# Fitting a minibinder to the sheet edge of a Myxococcaceae methyltransferase

An exposed β-strand poses a chemical problem: its backbone is polar, but the side chains around it can be oily. A binder must replace the hydrogen bonds that water makes there while also fitting the surrounding surface. On this methyltransferase from Myxococcaceae, such a strand lies among helices, with charged residues at the rim of the site. All structures and binding outcomes described here come from computation, not measurement.

Target: MEKAVARPELACELQDVVRAADHLLVPRGALFMVYPASRFGELTSVLWLHRMEPRTARWGHPLADRPAKLVLLHAIKAGRADLTVLPPLVLHGDDEHAFTDEVNAMLF

Starting binder, 82 residues: MEELKEKLDKLTEEIKEKNKDKNILILSPSESKEEIKKKIKEYAKKEKVDSIRFFSQEEYTEDALVAVQELYEMYEEYKEKN

This is the structural model for those sequences.
Amino acid sequence: MEKAVARPELACELQDVVRAADHLLVPRGALFMVYPASRFGELTSVLWLHRMEPRTARWGHPLADRPAKLVLLHAIKAGRADLTVLPPLVLHGDDEHAFTDEVNAMLF
Amino acid sequence: MEELKEKLDKLTEEIKEKNKDKNILILSPSESKEEIKKKIKEYAKKEKVDSIRFFSQEEYTEDALVAVQELYEMYEEYKEKN
């Protein structure tokens, strides 16, 4: 935070959003995020710096046997959190071009 | 990219429609950094908000559309059960 990051536009957006959440949310207000799974460490660091406690996380995978691409995160302003990691969200089935049944049900 | 933006904008409108009784701030992946900063400033002039939804621009893809939908439905359903 105190040093310049190599991608200032990305770090600025995350920090700006989390500062806004800390400032704007009512007590126990919720922050919901979709963020790159690869940047999860940065995400948690910024959240903790601003007292935003993760409560629920779900990993989004392109295919069941592939690394997560997205993290879906729910954080709450204030207090210590008891994090629940939900079952993974798999976006595509064995046919890489088709969404899974779960995803198709969401898109009705 | 422009077609994806339209789909995400429509989804954002649907989220707001389903949540008229709440004061929510949505920061869409289709919005520029400048647009996001403007929204934050405008909401800072108002009363506090109940929730903020943020979607990283790095994942501005069709999978982001699915993730946005899942995020909305999953967390709202989870909140209602808890």

The binder's strand 2 pairs with the target's strand from A30 to V34, with binder helices 2 and 3 on either side. Every replacement is in the binder, and each mutant is compared with the working design, the best one up to that point.

## Strand 2 and its flanking helices

What does K33→Y/Y75→M do? Binder K33, in helix 2, rests against target E13, and binder Y75, in helix 3, against target F32.

Prediction: Affinity is lower, and the mutant cannot be placed reliably on the target. Losing a positive charge near E13 or a ring beside F32 could each be responsible.

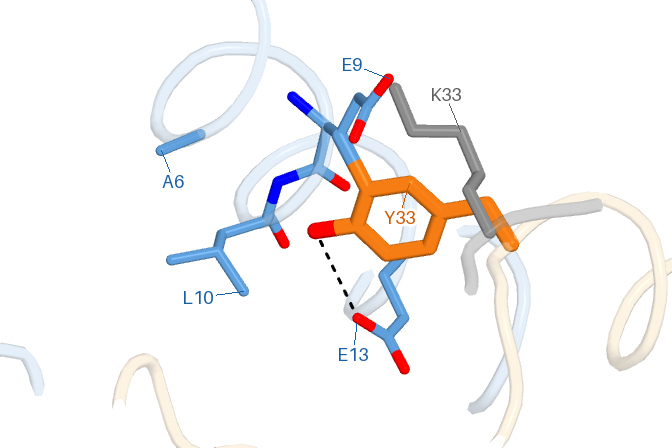
K33→Y near target E9, L10 and E13, with the old side chain gray, the new one orange and target residues blue, as in all the close-ups. Here and below, any dashes link polar atoms that lie close in one sampled model; the text follows the consensus of the predictions, so the two can differ.

How does I52→T/Y75→P fare? Binder I52, in strand 2, lies among target A21, L24, L25 and L31, and its backbone hydrogen-bonds to A30 and F32. Binder Y75 touches target F32.

Prediction: Binding is far weaker, with no dependable bound structure. Threonine brings a hydroxyl to an oily pocket and proline tends to disrupt a helix, so both are plausible causes.

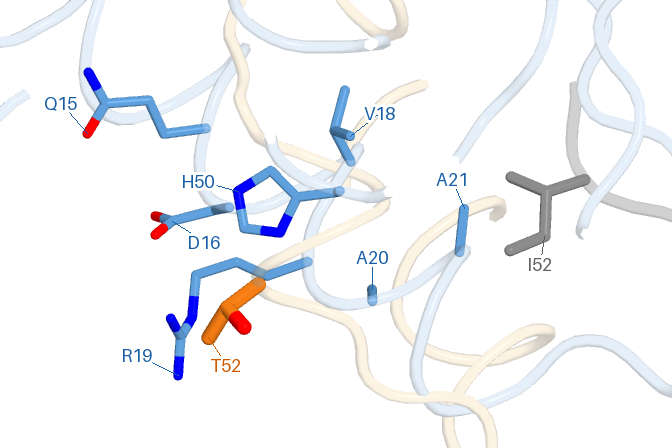
I52→T, with the mutant laid onto the earlier design's pose, near target V18, R19, A20 and A21.

What about I52→Y alone, in that same pocket of target alanines and leucines?

Prediction: The mutant scores below the working design, and its position on the target is uncertain. Tyrosine's shape or its hydroxyl may suit the pocket poorly.

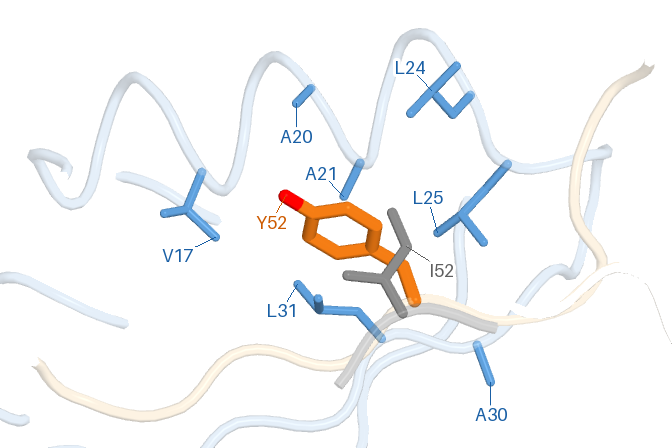
I52→Y among target V17, A21, L24, L25 and L31.

What follows from Q57→N/A67→I? Binder Q57, in the loop after strand 2, grazes target E13, while A67 in helix 3 sits against target V34.

Prediction: Affinity drops, and no clear binding arrangement emerges. A branched isoleucine may crowd the space that alanine fills, although Q57→N cannot be ruled out.

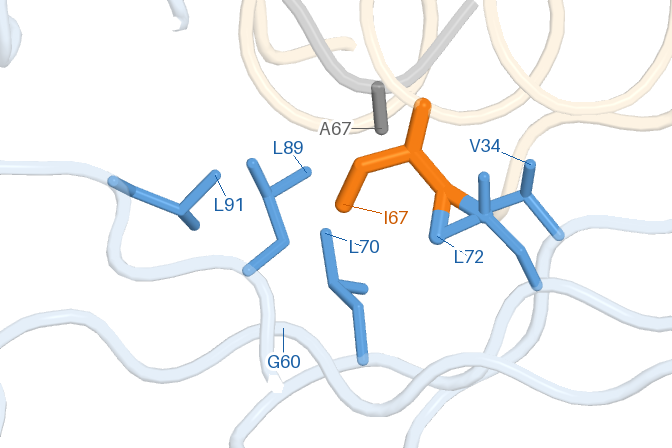
A67→I near target V34, L70 and L72.

How does K33→P/S51→V compare? Binder K33 contacts target E13, and S51, in strand 2, contacts target A30.

Prediction: Binding is stronger, and this becomes the working design. P33 meets target L10, V51 reaches F32, and binder I36 gains contact with C12, while binder R53 largely withdraws from F32. Valine favors strands and proline can suit the start of a helix, so either may contribute.

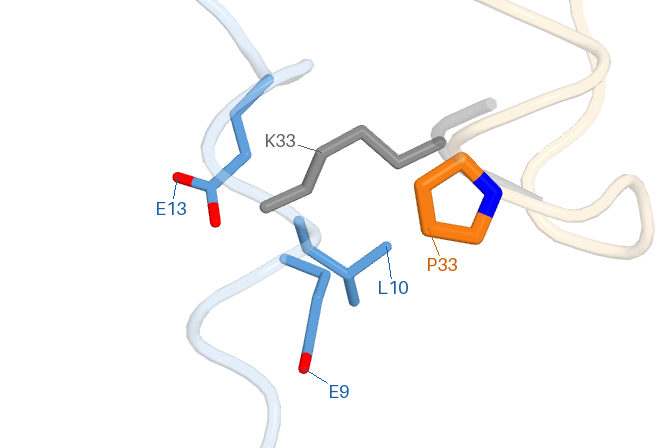
K33→P beside target E9, L10 and E13.

## The loops and faces of the paired strand

What is the effect of L4→F/V49→I/E73→W/Y78→G? Binder V49, just before strand 2, touches target L24 and L25 and forms backbone hydrogen bonds with L24 and V26. In helix 3, Y78 covers target A30, F32, H74 and I76, and E73 brushes M106. Binder L4 has no lasting target contact.

Prediction: This mutant scores far below the working design and has no trustworthy placement. Glycine removes a broad aromatic contact and may loosen the helix, but the other replacements could share the blame.

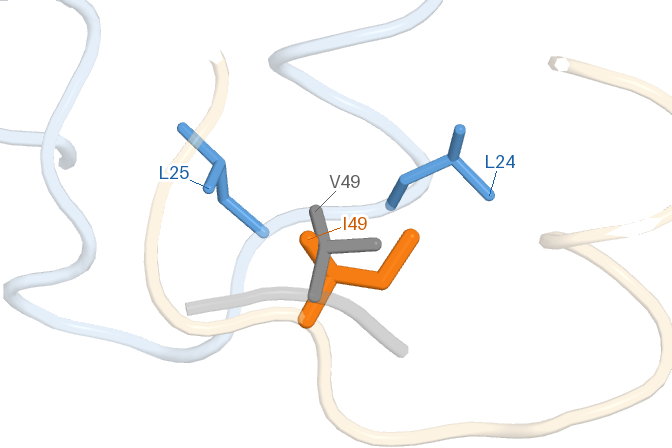
V49→I next to target L24 and L25.

And P33→G/I52→T/E59→Q/L71→Q? Binder P33 touches target L10, I52 occupies its pocket, and loop residue E59 forms a salt bridge with target K69. Binder L71, in helix 3, lies on target F32, M33, V34 and L72.

Prediction: Affinity is much lower, and the complex is too uncertain to read. Polar groups at two oily positions, together with a lost charge, offer a likely explanation.

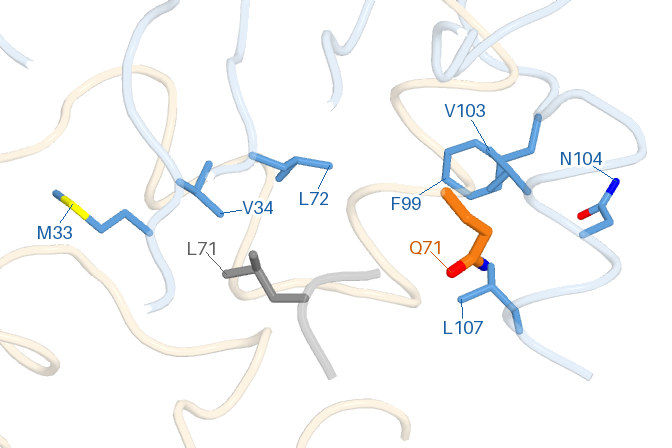
L71→Q, with the mutant laid onto the earlier design's pose, near target M33, V34 and L72.

What does R53→F do by itself? Binder R53, in strand 2, now makes only glancing contact with target F32.

Prediction: Binding is far stronger, and F53 joins the working design. The new ring rests against target F32. An aromatic neighbor probably shields that oily surface better than a flexible, charged arginine does.

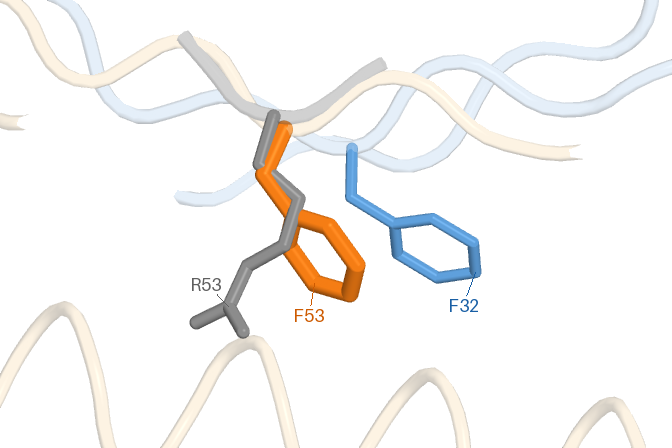
R53→F beside target F32.

How does V49→D fare? Binder V49 leans on target L24, and its backbone bonds to L24 and V26.

Prediction: Affinity falls sharply. The backbone bonds survive, but the side-chain contact with L24 goes. Binder I52 picks up L24 and P33 picks up E13, evidently without compensating. A carboxylate is probably costly to bury beside leucine.

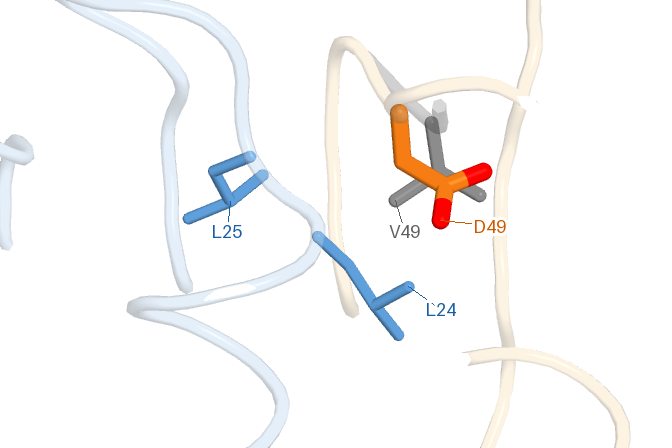
V49→D against target L24 and L25.

What comes of M1→L/P33→S/F55→K/A67→S? Binder F55, in strand 2, and A67 both touch target V34. Binder P33 meets target L10 and A11, and M1 has no regular contact.

Prediction: Binding is much weaker, and the model settles on no reliable arrangement. Surrounding V34 with a charge and a hydroxyl may be the trouble, though neither is tested alone.

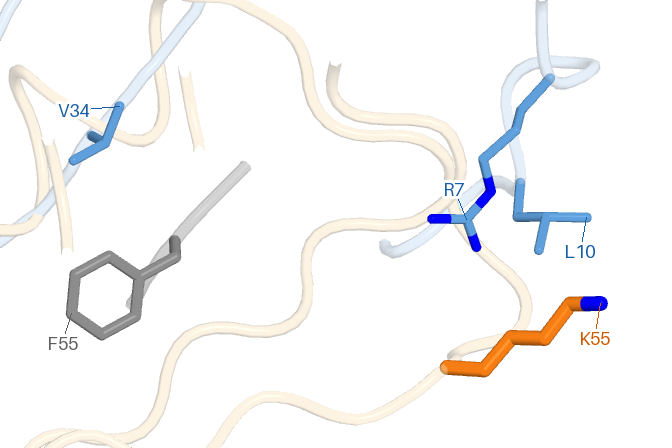
F55→K, with the mutant laid onto the earlier design's pose, near target R7, L10 and V34.

What about K48→E/D50→E/I52→N/E58→W? Binder K48 hydrogen-bonds to the backbone of target H23 and lies along L24 and V26, near the like-charged K77. Binder D50 pairs through its backbone with target A30, I52 touches A21, L25 and L31, and E58 touches P36.

Prediction: The mutant scores well below the working design. E50 and N52 keep their backbone bonds, and W58 covers target Y35 and P36. However, E48 loses the H23 bond and most of its packing, and N52 loses A21. Binder F54 and S56 also leave Y35, and L27 leaves V17. Strand pairing alone appears insufficient when the side chains fit poorly.

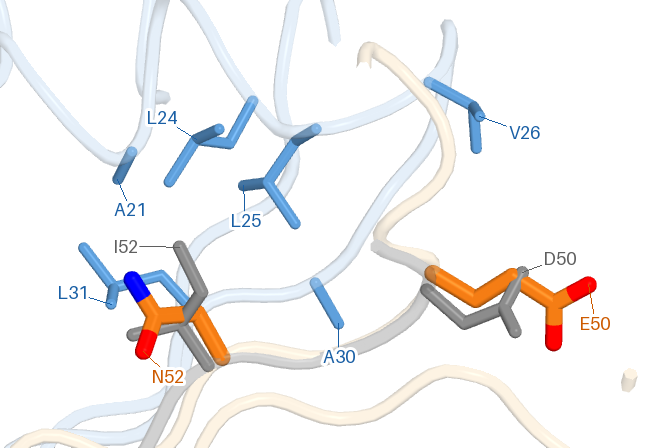
I52→N and D50→E near target A21, L24, L25, A30 and L31.

## Helix 3, the strand pocket and the rim

What does E73→M do? Binder E73, in helix 3, has no persistent target contact in the working design.

Prediction: Affinity is about the same, and E73 stays. Methionine only skims target M106, probably burying too little surface to matter.

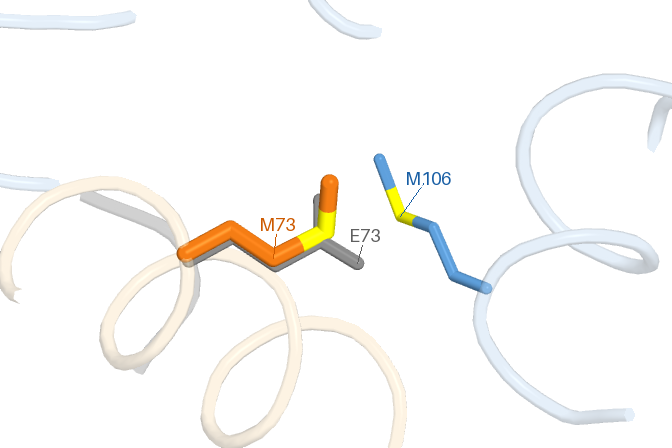
E73→M near target M106.

How does P33→Y/E70→L/L71→P/M74→Y compare? Binder P33 touches target L10 and A11. In helix 3, E70 forms a salt bridge with target R58 and contacts L72, L89 and M106. Binder L71 lies on target F32 through V34 and on L72, and M74 on F32, T56, L72 and L73.

Prediction: Binding is weaker. Y33 meets target E13 and hydrogen-bonds to D16, but L70 keeps only L72 and M106. Neither P71 nor Y74 holds a target contact, and binder V66 leaves L91. The lost salt bridge and a helix disturbed by proline may outweigh the new bond.

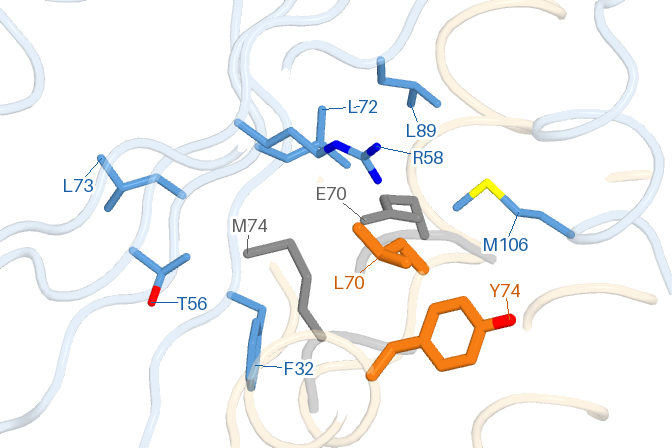
M74→Y and E70→L near target F32, T56, R58, L72 and M106.

What is the effect of I52→L/L71→F? Binder I52 touches target A21, L25 and L31, and L71 touches target F32, M33, V34 and L72.

Prediction: Affinity is lower. L52 retains the backbone bonds but loses target L25, while F71 keeps the old contacts and adds L73. Both replacements are nonpolar, which suggests that shape matters at one or both sites.

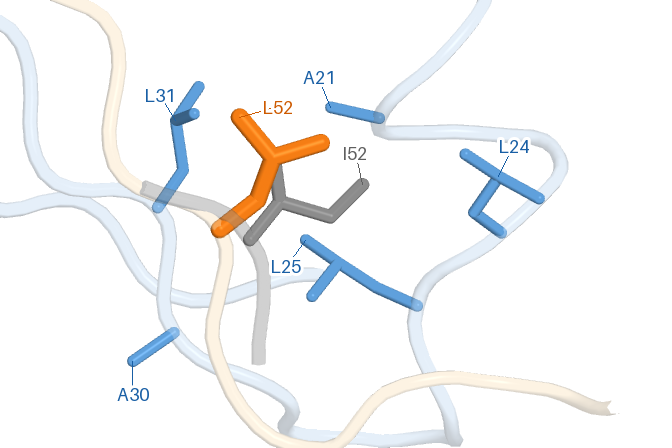
I52→L among target A21, L24, L25 and L31.

And K48→L? Binder K48 bonds to the backbone of target H23, rests on L24 and V26, and sits near K77.

Prediction: Binding is essentially unchanged, so K48 remains. Leucine keeps L24 and V26, and sheds both the hydrogen bond and the like-charge pairing, effects that may cancel. Elsewhere, binder I40 gains target V17, Q57 gains L70, and F54 trades Y35 for L14.

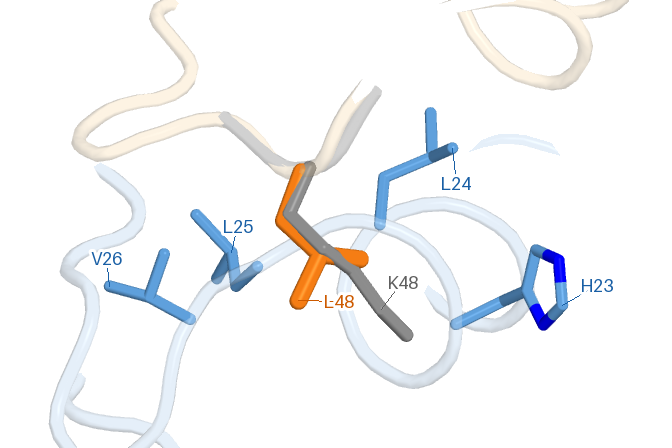
K48→L beside target H23, L24 and V26.

What follows from I36→Y/V66→L/L71→Y/M74→S? Binder I36, in helix 2, touches target C12, and V66, in helix 3, touches target L91, F99 and V103. Binder L71 and M74 cover the target's sheet around F32 and L72.

Prediction: Affinity is far lower. Y36 merely grazes target V17, L66 shifts to V103 and L107, and S74 makes no steady contact. Y71 reaches L73 and bonds to the backbone of H74, but gives up M33 and V34. Binder E59 gains target P36 and A67 gains L72, yet the loss of established nonpolar contacts probably dominates.

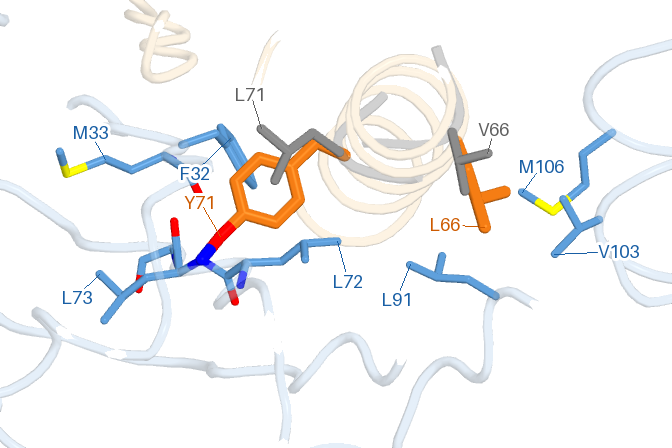
L71→Y and V66→L near target F32, L72, H74, L91 and V103.

How does E47→P/I52→F/E73→K/Y75→F fare? Binder I52 contacts target A21, L25 and L31, and Y75 contacts target F32. Neither loop residue E47 nor E73 has a lasting contact.

Prediction: The mutant scores above the working design and replaces it. F52 keeps isoleucine's contacts and extends to target V17 and A20, while binder L27 leaves V17. F75 stays on F32, and P47 and K73 remain clear of the target. A fuller pocket is a plausible reason, though no mutant isolates F52. Its contrast with the earlier tyrosine points tentatively to the hydroxyl as that residue's drawback.

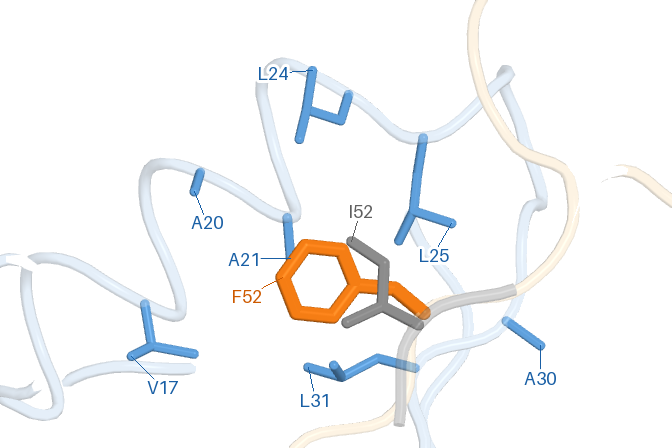
I52→F among target V17, A20, A21, L25 and L31.

What does K48→R do? Binder K48 lies along target L24, L25 and V26 near K77, and bonds to the backbone of H23.

Prediction: The mutant scores about level with the working design, which keeps K48. Arginine preserves the contacts, the hydrogen bond and the nearby like charge, so little changes chemically.

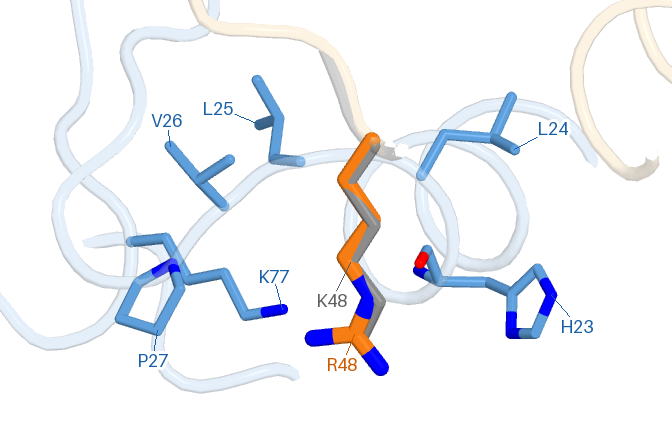
K48→R near target H23, L24, L25, V26 and K77.

## The interface as a whole

The best design carries K33→P/E47→P/S51→V/I52→F/R53→F/E73→K/Y75→F. Its predicted binding is far stronger than that of the starting binder, and its interface is modelled with confidence.

Final binder: MEELKEKLDKLTEEIKEKNKDKNILILSPSESPEEIKKKIKEYAKKPKVDVFFFFSQEEYTEDALVAVQELYKMFEEYKEKN

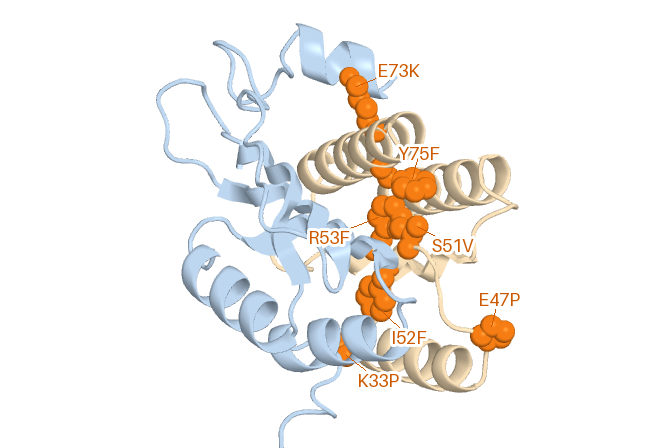
The whole final complex, with the target pale blue, the binder pale orange and the side chains that differ from the start as orange spheres.

The predictions favor a binder strand that pairs with target A30 through V34 and carries nonpolar side chains on both faces. The clearest single gain is phenylalanine at binder 53, against target F32, which V51, F75 and Y78 also surround. On the opposite face, binder 52 appears to need a well-fitting hydrophobe, with phenylalanine in the best design. Binder 49 favors valine over a negative charge beside target L24.

Evidence from combined replacements supports keeping binder F55 and a small A67 on target V34, L71 and M74 on the sheet, and V66 against target L91, F99 and V103. At the rim, the modelled complex retains salt bridges from binder E58 to target R39, E59 and D63 to K69, and E70 to R58. Binder positions 48 and 73 tolerate some variety.

The predictions argue against polar or charged groups in the oily pockets, proline or glycine at the contact positions of helix 3, and extra bulk that displaces an existing fit.